A minibinder for an Aspergillus aminoglycoside phosphotransferase domain-containing protein

Target sequence: MKLRSYIVWFDDNDYIGLELAFPGGSVWKIVRKIKETKVLYTEREHELYKATSEARATFECSKVAGNGPPTALIKIHMQVPYLEAATKEPSERAKQADPEIPYLASSEAEALSILTEAKCTSSPYLIDWMHRQQIDGWVPGGYIHYIAMEMLPGVTVCYHFHRMERQERDELRDAFKKAWIECVSCGVEHGDSGSQNLIWDRERQKCYLIDFENFRCPTSKSRIWRDIQYIGWNLAEAGNDGDYDDMSTWIL

Starting binder: MSRFLRALSPEARRRETRAIRILFELRAARGGVEPDDPDYRTLSNPDASAEELVAAYERVRERRRALSVQEQLALRRKGRLRRDAQE

Computed backbone of the complex, before any changes:
Amino acid sequence: MKLRSYIVWFDDNDYIGLELAFPGGSVWKIVRKIKETKVLYTEREHELYKATSEARATFECSKVAGNGPPTALIKIHMQVPYLEAATKEPSERAKQADPEIPYLASSEAEALSILTEAKCTSSPYLIDWMHRQQIDGWVPGGYIHYIAMEMLPGVTVCYHFHRMERQERDELRDAFKKAWIECVSCGVEHGDSGSQNLIWDRERQKCYLIDFENFRCPTSKSRIWRDIQYIGWNLAEAGNDGDYDDMSTWIL
Amino acid sequence: MSRFLRALSPEARRRETRAIRILFELRAARGGVEPDDPDYRTLSNPDASAEELVAAYERVRERRRALSVQEQLALRRKGRLRRDAQE
Repeated sequence: MKLRSYIVWFDDNDYIGLELAFPGGSVWKIVRKIKETKVLYTEREHELYKATSEARATFECSKVAGNGPPTALIKIHMQVPYLEAATKEPSERAKQADPEIPYLASSEAEALSILTEAKCTSSPYLIDWMHRQQIDGWVPGGYIHYIAMEMLPGVTVCYHFHRMERQERDELRDAFKKAWIECVSCGVEHGDSGSQNLIWDRERQKCYLIDFENFRCPTSKSRIWRDIQYIGWNLAEAGNDGDYDDMSTWIL
Repeated sequence: MSRFLRALSPEARRRETRAIRILFELRAARGGVEPDDPDYRTLSNPDASAEELVAAYERVRERRRALSVQEQLALRRKGRLRRDAQE
């Protein structure tokens, strides 16, 4: 039987109140952790396949200096030690250090840069990003990557959709279609469909797409809207006898 | 979630998800590698063994050690645009 790690990789005592100074001149203070996730590999997986364990956190931050909004969302990607190495001395943890930007972090920053330069309104504005190596962290010399972006108003769709009335679900689907088309028109096709990646602000009738780490560049064919996107994003279901080419047969 | 993953126990599902992620990360190193490079062909080959992928991955990383962060990002974007431009 193997023990599971219950480590909090982004401890509030280490992060709340921390000020992050970005290359563009803005400075942000961490106010609270919104969420933390992780992908942990064994030492064997790292040795055989170069798999690098990672923890991620999303923080609400307040502006200390620079231009921009009063609050921001900062996503951090941090290398963490292999499973069971977390209790070892810093010099042991440092042996696995990988200082390079992980693919998914670089992909998300790239997508947000494209969208922000195109002035897309359906995605977070990119404020800044920076890449560093940990000095006294979980993996000294290992990567730590920061992406500062607009904090969007609204609710995460996947937690609320089934409790919405039909009229609200119809409003959301209409807003999502507009948002999806806008992102694609800006050169970014979201590659991770699902209602966990949608923010809904009913008051403004605005849907936003988030978490662009798996984006694609649209082709002439993929730019074309198709109603089946509603199923792919968990905003509709085909049902037992549903015809994928006929939205009137779906569970909306 | 695929039917294959749904048929697995929770532990087996987690292991399979990790395996898929490992292969994805190895293949992502082809970003910015020239298409006629043998390492690009290996990292793009669906039939390549894990050992072949790891070797190609390490060769690409070694060639990139001297690059700045900005240069590394530019290479990855170029490879993504090339890969995604197929119509």

Every structure and effect on binding here is a computed prediction, and none has been measured.

1. We begin with methionine in place of Leu73, which in the binder's fifth helix rests against the target's Ile101, Ser106 and Trp129. This variant is predicted to be a stronger binder than the starting design, and becomes the incumbent. Methionine keeps the Ser106 and Trp129 contacts, and its flexible chain may fit that surface more comfortably.

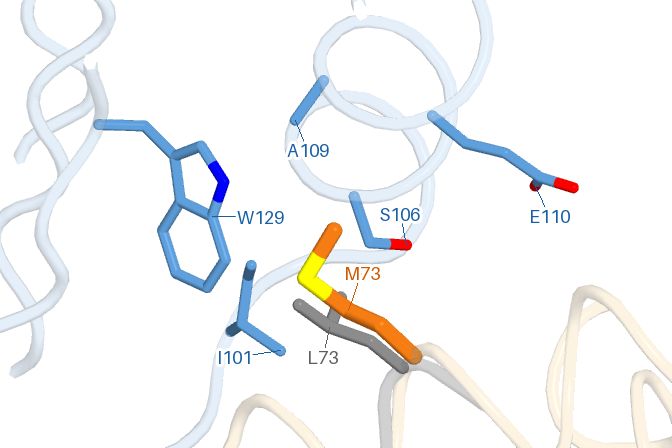
Methionine (orange) in place of Leu73 (gray), with target residues (blue) including Ile101, Ser106 and Trp129. These views use one predicted model apiece and draw its polar contacts as dashes; the text follows the consensus of the predictions, so the two can differ.

2. Next comes lysine in place of Glu11, a second-helix residue that hydrogen-bonds to the backbone of the target's Met1. In the model, this greatly impairs binding. No reliable bound arrangement emerges; perhaps reversing the charge disfavors that contact.

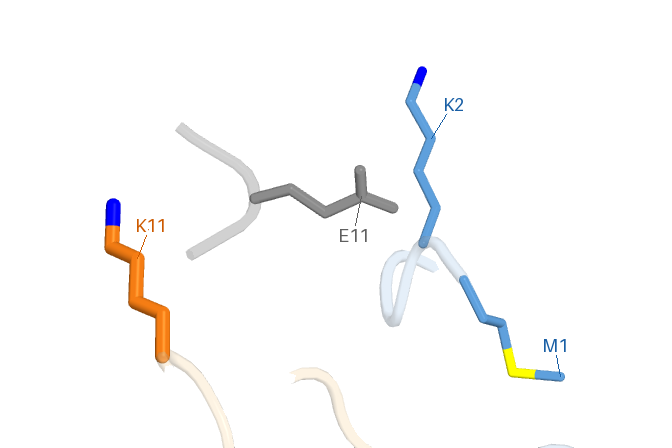
Lysine in place of Glu11, overlaid on the earlier pose near the target's Met1 and Lys2.

3. Now take arginine in place of Glu87, the binder's last residue, which lies against the target's Thr219. Predicted affinity rises, and the change is carried forward. Arginine keeps that contact, forms a salt bridge with the target's Glu189 and hydrogen-bonds to the Cys217 backbone. These gains seem to outweigh sitting beside the like-charged Arg216.

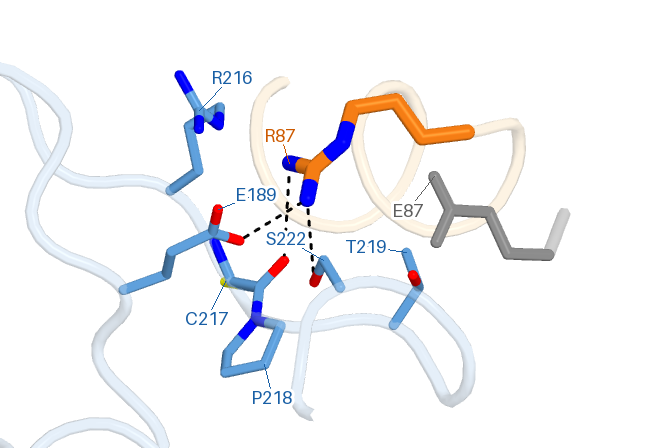
Arginine in place of Glu87, overlaid in the new pose by the target's Glu189, Arg216, Cys217 and Thr219.

4. Consider glutamine in place of Arg76, which from the fifth helix touches the target's Tyr103 and hydrogen-bonds to Ser106 and the Ile101 backbone. The binder is expected to bind about as strongly as before, so the incumbent stays. Glutamine loses the backbone bond but keeps the other contacts, suggesting that a neutral polar side chain suffices.

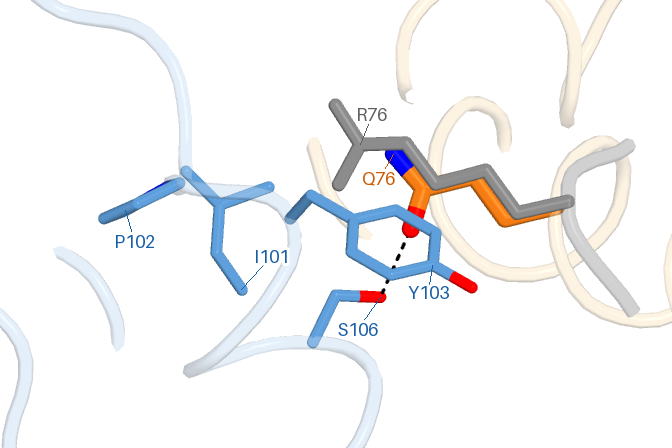
Glutamine in place of Arg76, beside the target's Ile101, Tyr103 and Ser106.

5. We turn to alanine in place of Val54, a fourth-helix residue nestled against the target's Tyr49 and Lys50. Relative to the incumbent, predicted binding deteriorates sharply. The model cannot place the binder with confidence, plausibly because alanine is too small to maintain that packing.

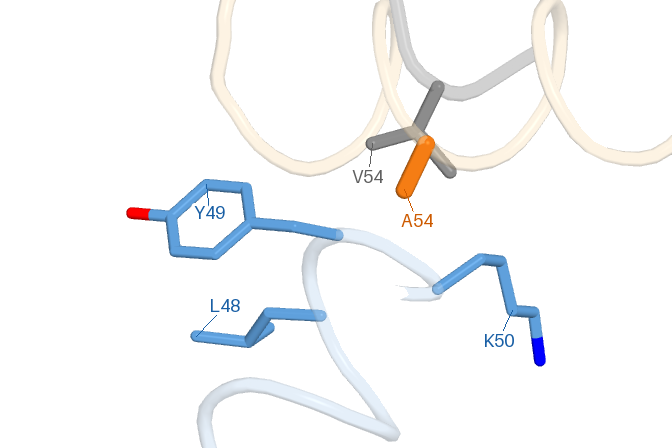
Alanine in place of Val54, near the target's Leu48, Tyr49 and Lys50.

6. This variant has lysine in place of both Arg21, which touches the target's Val39, and Arg87, with its links to Glu189 and Cys217. The computed verdict is much worse binding. The binder's Lys21 only grazes the target, and Lys87 finds no lasting partner. Arginine's reach and hydrogen bonding may matter beyond its charge, though we cannot separate the changes.

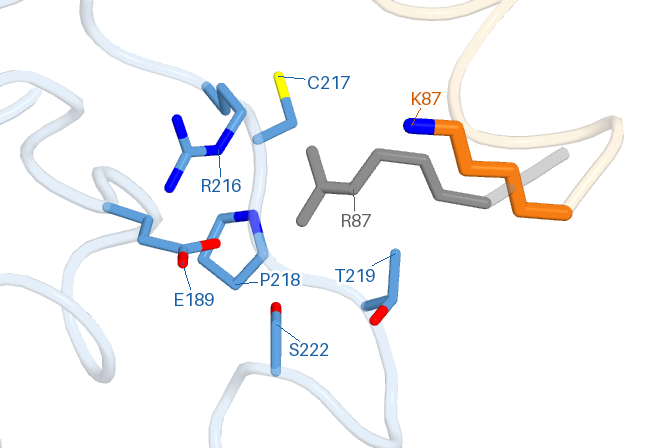
Lysine in place of Arg87, near the target's Glu189, Arg216, Cys217 and Thr219.

7. Here we have alanine in place of Glu62, which has no regular target contact, and again glutamine in place of Arg76, beside the target's Ile101, Tyr103 and Ser106. Predicted binding is essentially no different from the incumbent's, and neither change is kept. Glutamine behaves as before and alanine stays off the interface, so the binder's Glu62 seems dispensable.

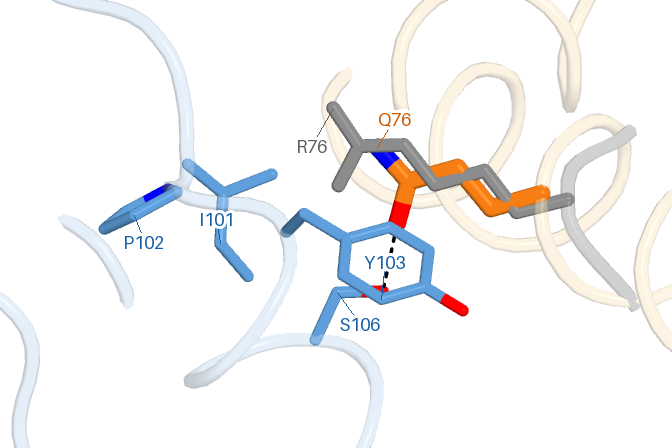
Glutamine in place of Arg76, with the target's Ile101, Pro102, Tyr103 and Ser106.

8. Next are isoleucine in place of Leu23, a second-helix residue with no steady target contact, and lysine in place of Arg61, which from the fourth helix forms salt bridges with the target's Asp98 and Glu100. In the model, the pair greatly enhances binding, and both are carried forward. Isoleucine meets the target's Tyr49, while lysine only brushes Asp98. The binder shifts: its Arg18 and Arg21 give up contacts, while its Ser2 and Arg3 engage the target's Glu47 and Glu43, respectively. This new seating may explain the gain, but neither change can claim it alone.

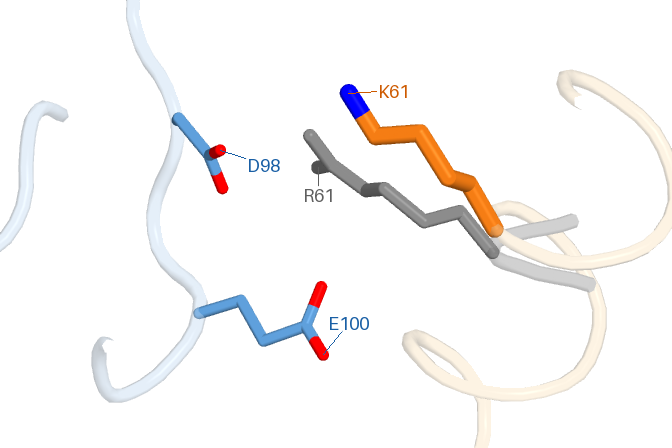
Lysine in place of Arg61, near the target's Asp98 and Glu100.

9. Now consider asparagine in place of Arg64, a fourth-helix residue salt-bridged to the target's Glu100. Predicted affinity falls relative to the incumbent. Short, neutral asparagine hardly reaches Glu100, the pose moves, and the binder's Ser2 and Arg3 let go. The bridge probably helps hold the new seating.

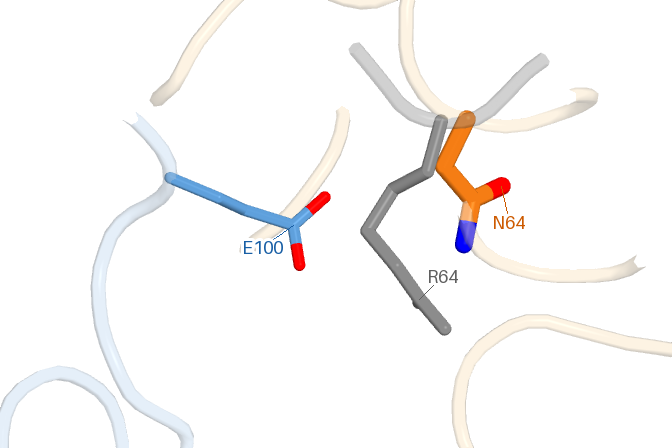
Asparagine in place of Arg64, near the target's Glu100.

10. In the first helix we have glutamine in place of Phe4, which lies against the target's Glu43, Arg44, Glu47 and Leu48. The binder is now expected to bind far more weakly. Glutamine makes no stable contact, and the binder's Ser2 and Arg3 lose theirs too. The broad nonpolar ring apparently anchors this end.

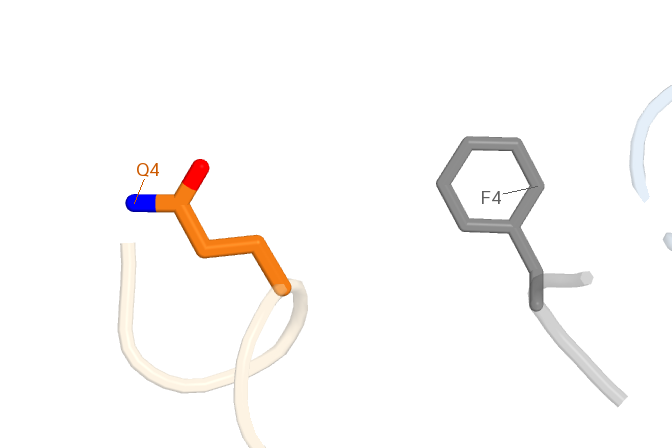
Glutamine in place of Phe4, overlaid in the new pose, with no target residue close enough to draw.

11. Take glutamine in place of Glu16 together with lysine in place of Arg80. The second-helix glutamate bridges to the target's Arg44, touches Leu48 and hydrogen-bonds to Tyr49. The fifth-helix arginine bridges to the target's Glu110, hydrogen-bonds to Ser107 and rests on Phe215 and Cys217. Predicted binding deteriorates severely, with no dependable pose. Glutamine lacks the charge and lysine the flat, hydrogen-bonding head; either loss could be responsible.

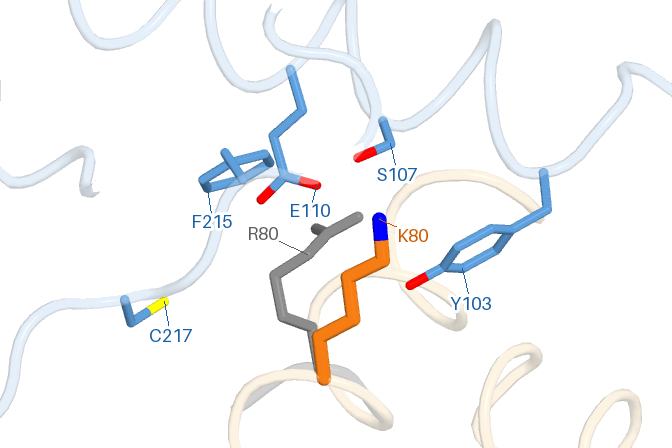
Lysine in place of Arg80, overlaid on the earlier pose by the target's Ser107, Glu110, Phe215 and Cys217.

12. This variant combines asparagine in place of Glu16, the partner of the target's Arg44, with leucine in place of Arg77, a fifth-helix residue salt-bridged to the target's Glu110. The computed verdict is greatly worsened binding, and the model settles on no convincing complex. Each change removes a charge pair, a likely cause, though their shares are unknown.

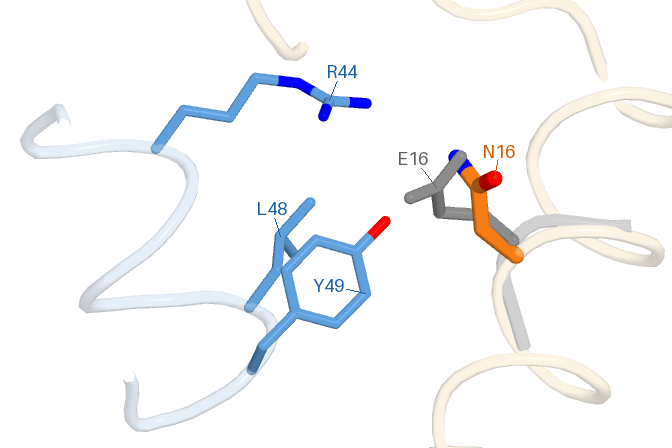
Asparagine in place of Glu16, overlaid on the earlier pose by the target's Arg44, Leu48 and Tyr49.

13. Next is phenylalanine in place of Asp84, which late in the fifth helix touches the target's Arg216 and hydrogen-bonds to the Cys217 backbone. This variant is predicted to be a far weaker binder than the incumbent, with no trustworthy placement. The ring cannot supply aspartate's polar interactions and may crowd this target loop.

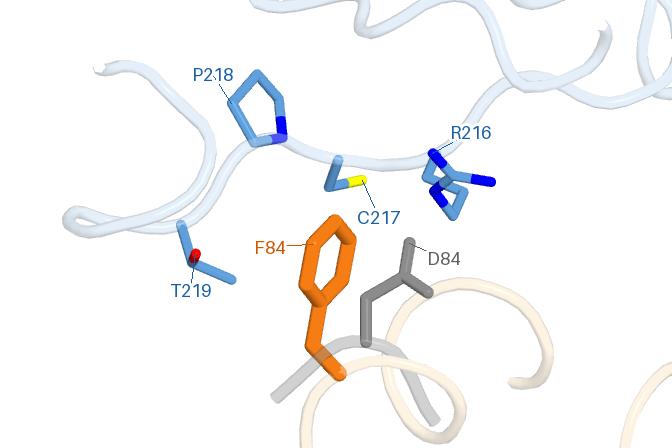
Phenylalanine in place of Asp84, overlaid on the earlier pose by the target's Arg216 to Thr219.

14. Here we have tyrosine in place of Leu5, which touches the target's Leu48, and leucine in place of Tyr57, which rests on the target's Lys50. In the model, they strongly impair binding. Neither new residue holds a contact, and the binder shifts, releasing its Ser2 and Arg3. Side-chain shape probably matters at one or both sites.

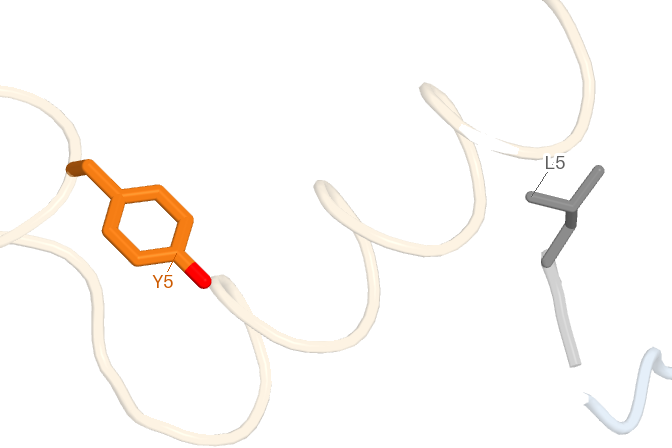
Tyrosine in place of Leu5, overlaid in the new pose, with no target residue close enough to draw.

15. Consider glutamine in place of Arg41, a third-helix residue without a persistent target contact. Predicted affinity stays roughly level, and the incumbent remains. Glutamine does not engage the target either, which presumably explains the indifference.

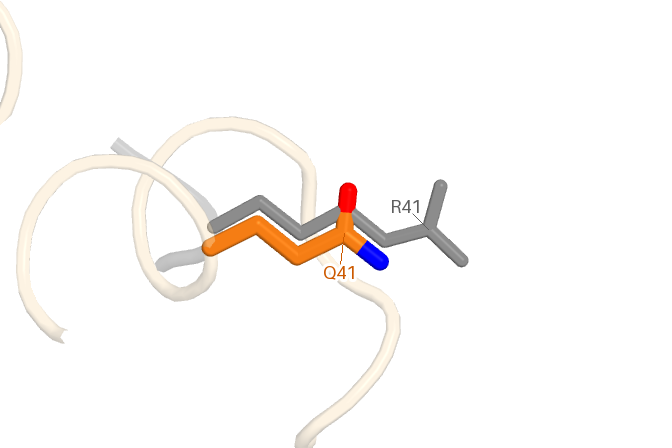
Glutamine in place of Arg41, with no target residue close enough to draw.

16. Now take valine in place of Arg77, the salt-bridge partner of the target's Glu110. The binder is expected to bind much more weakly. Valine still touches Glu110 but cannot pair with its charge, and the pose moves, detaching the binder's Ser2 and Arg3. Together with the leucine variant, this suggests that nonpolar contact cannot replace the bridge.

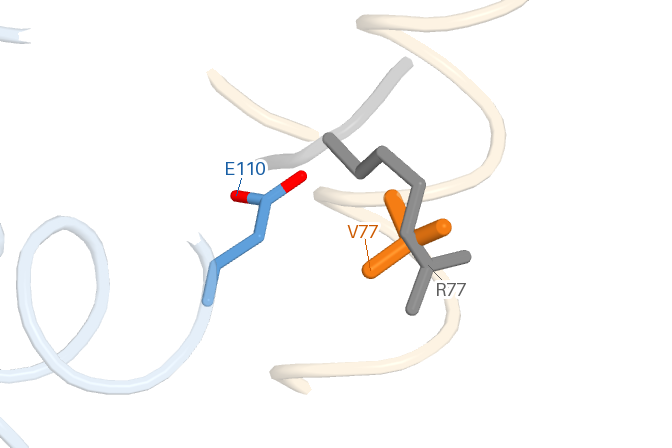
Valine in place of Arg77, beside the target's Glu110.

The best design overall is the eighth variant, which carries Ile23, Lys61, Met73 and Arg87 and is predicted to bind far better than the starting binder.

Final sequence: MSRFLRALSPEARRRETRAIRIIFELRAARGGVEPDDPDYRTLSNPDASAEELVAAYERVKERRRALSVQEQMALRRKGRLRRDAQR

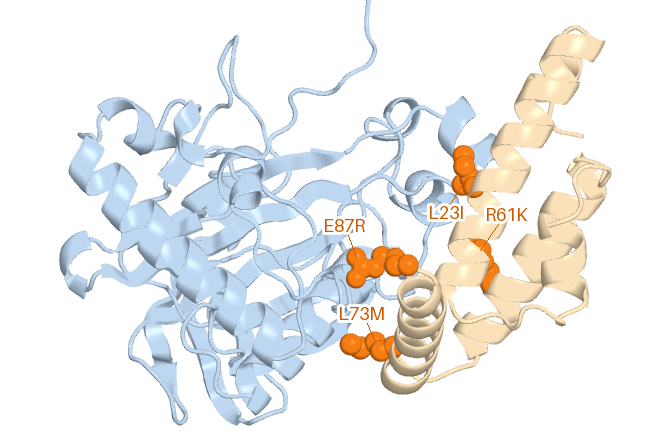
The final complex, with the target pale blue, the binder pale orange and the changed side chains as orange spheres.

So what does this target want? Along its helix from Glu43 to Tyr49, the predictions favor nonpolar packing from the binder's Phe4, Leu5 and Ile23, with an acidic Glu16 facing the target's Arg44. They also favor keeping the binder's Val54 and Tyr57, though Leu5, Glu16, Ile23 and Tyr57 feature only in paired changes.

Elsewhere, the predictions favor long, basic side chains, with the binder's Arg64, Arg77, Arg80 and Arg87 reaching the target's Glu100, Glu110 and Glu189. They prefer methionine at binder position 73, against the target's Trp129, and small, polar aspartate at 84. Binder positions 41, 62 and 76 appear more forgiving.

What they disfavor is neutralizing the salt bridges from binder positions 64 and 77, reversing the charge at 11, making the anchor at 4 polar, or putting a bulky ring at 84. Even lysine for arginine needs care: it appears in the best design at binder position 61, but also in variants predicted to bind far worse.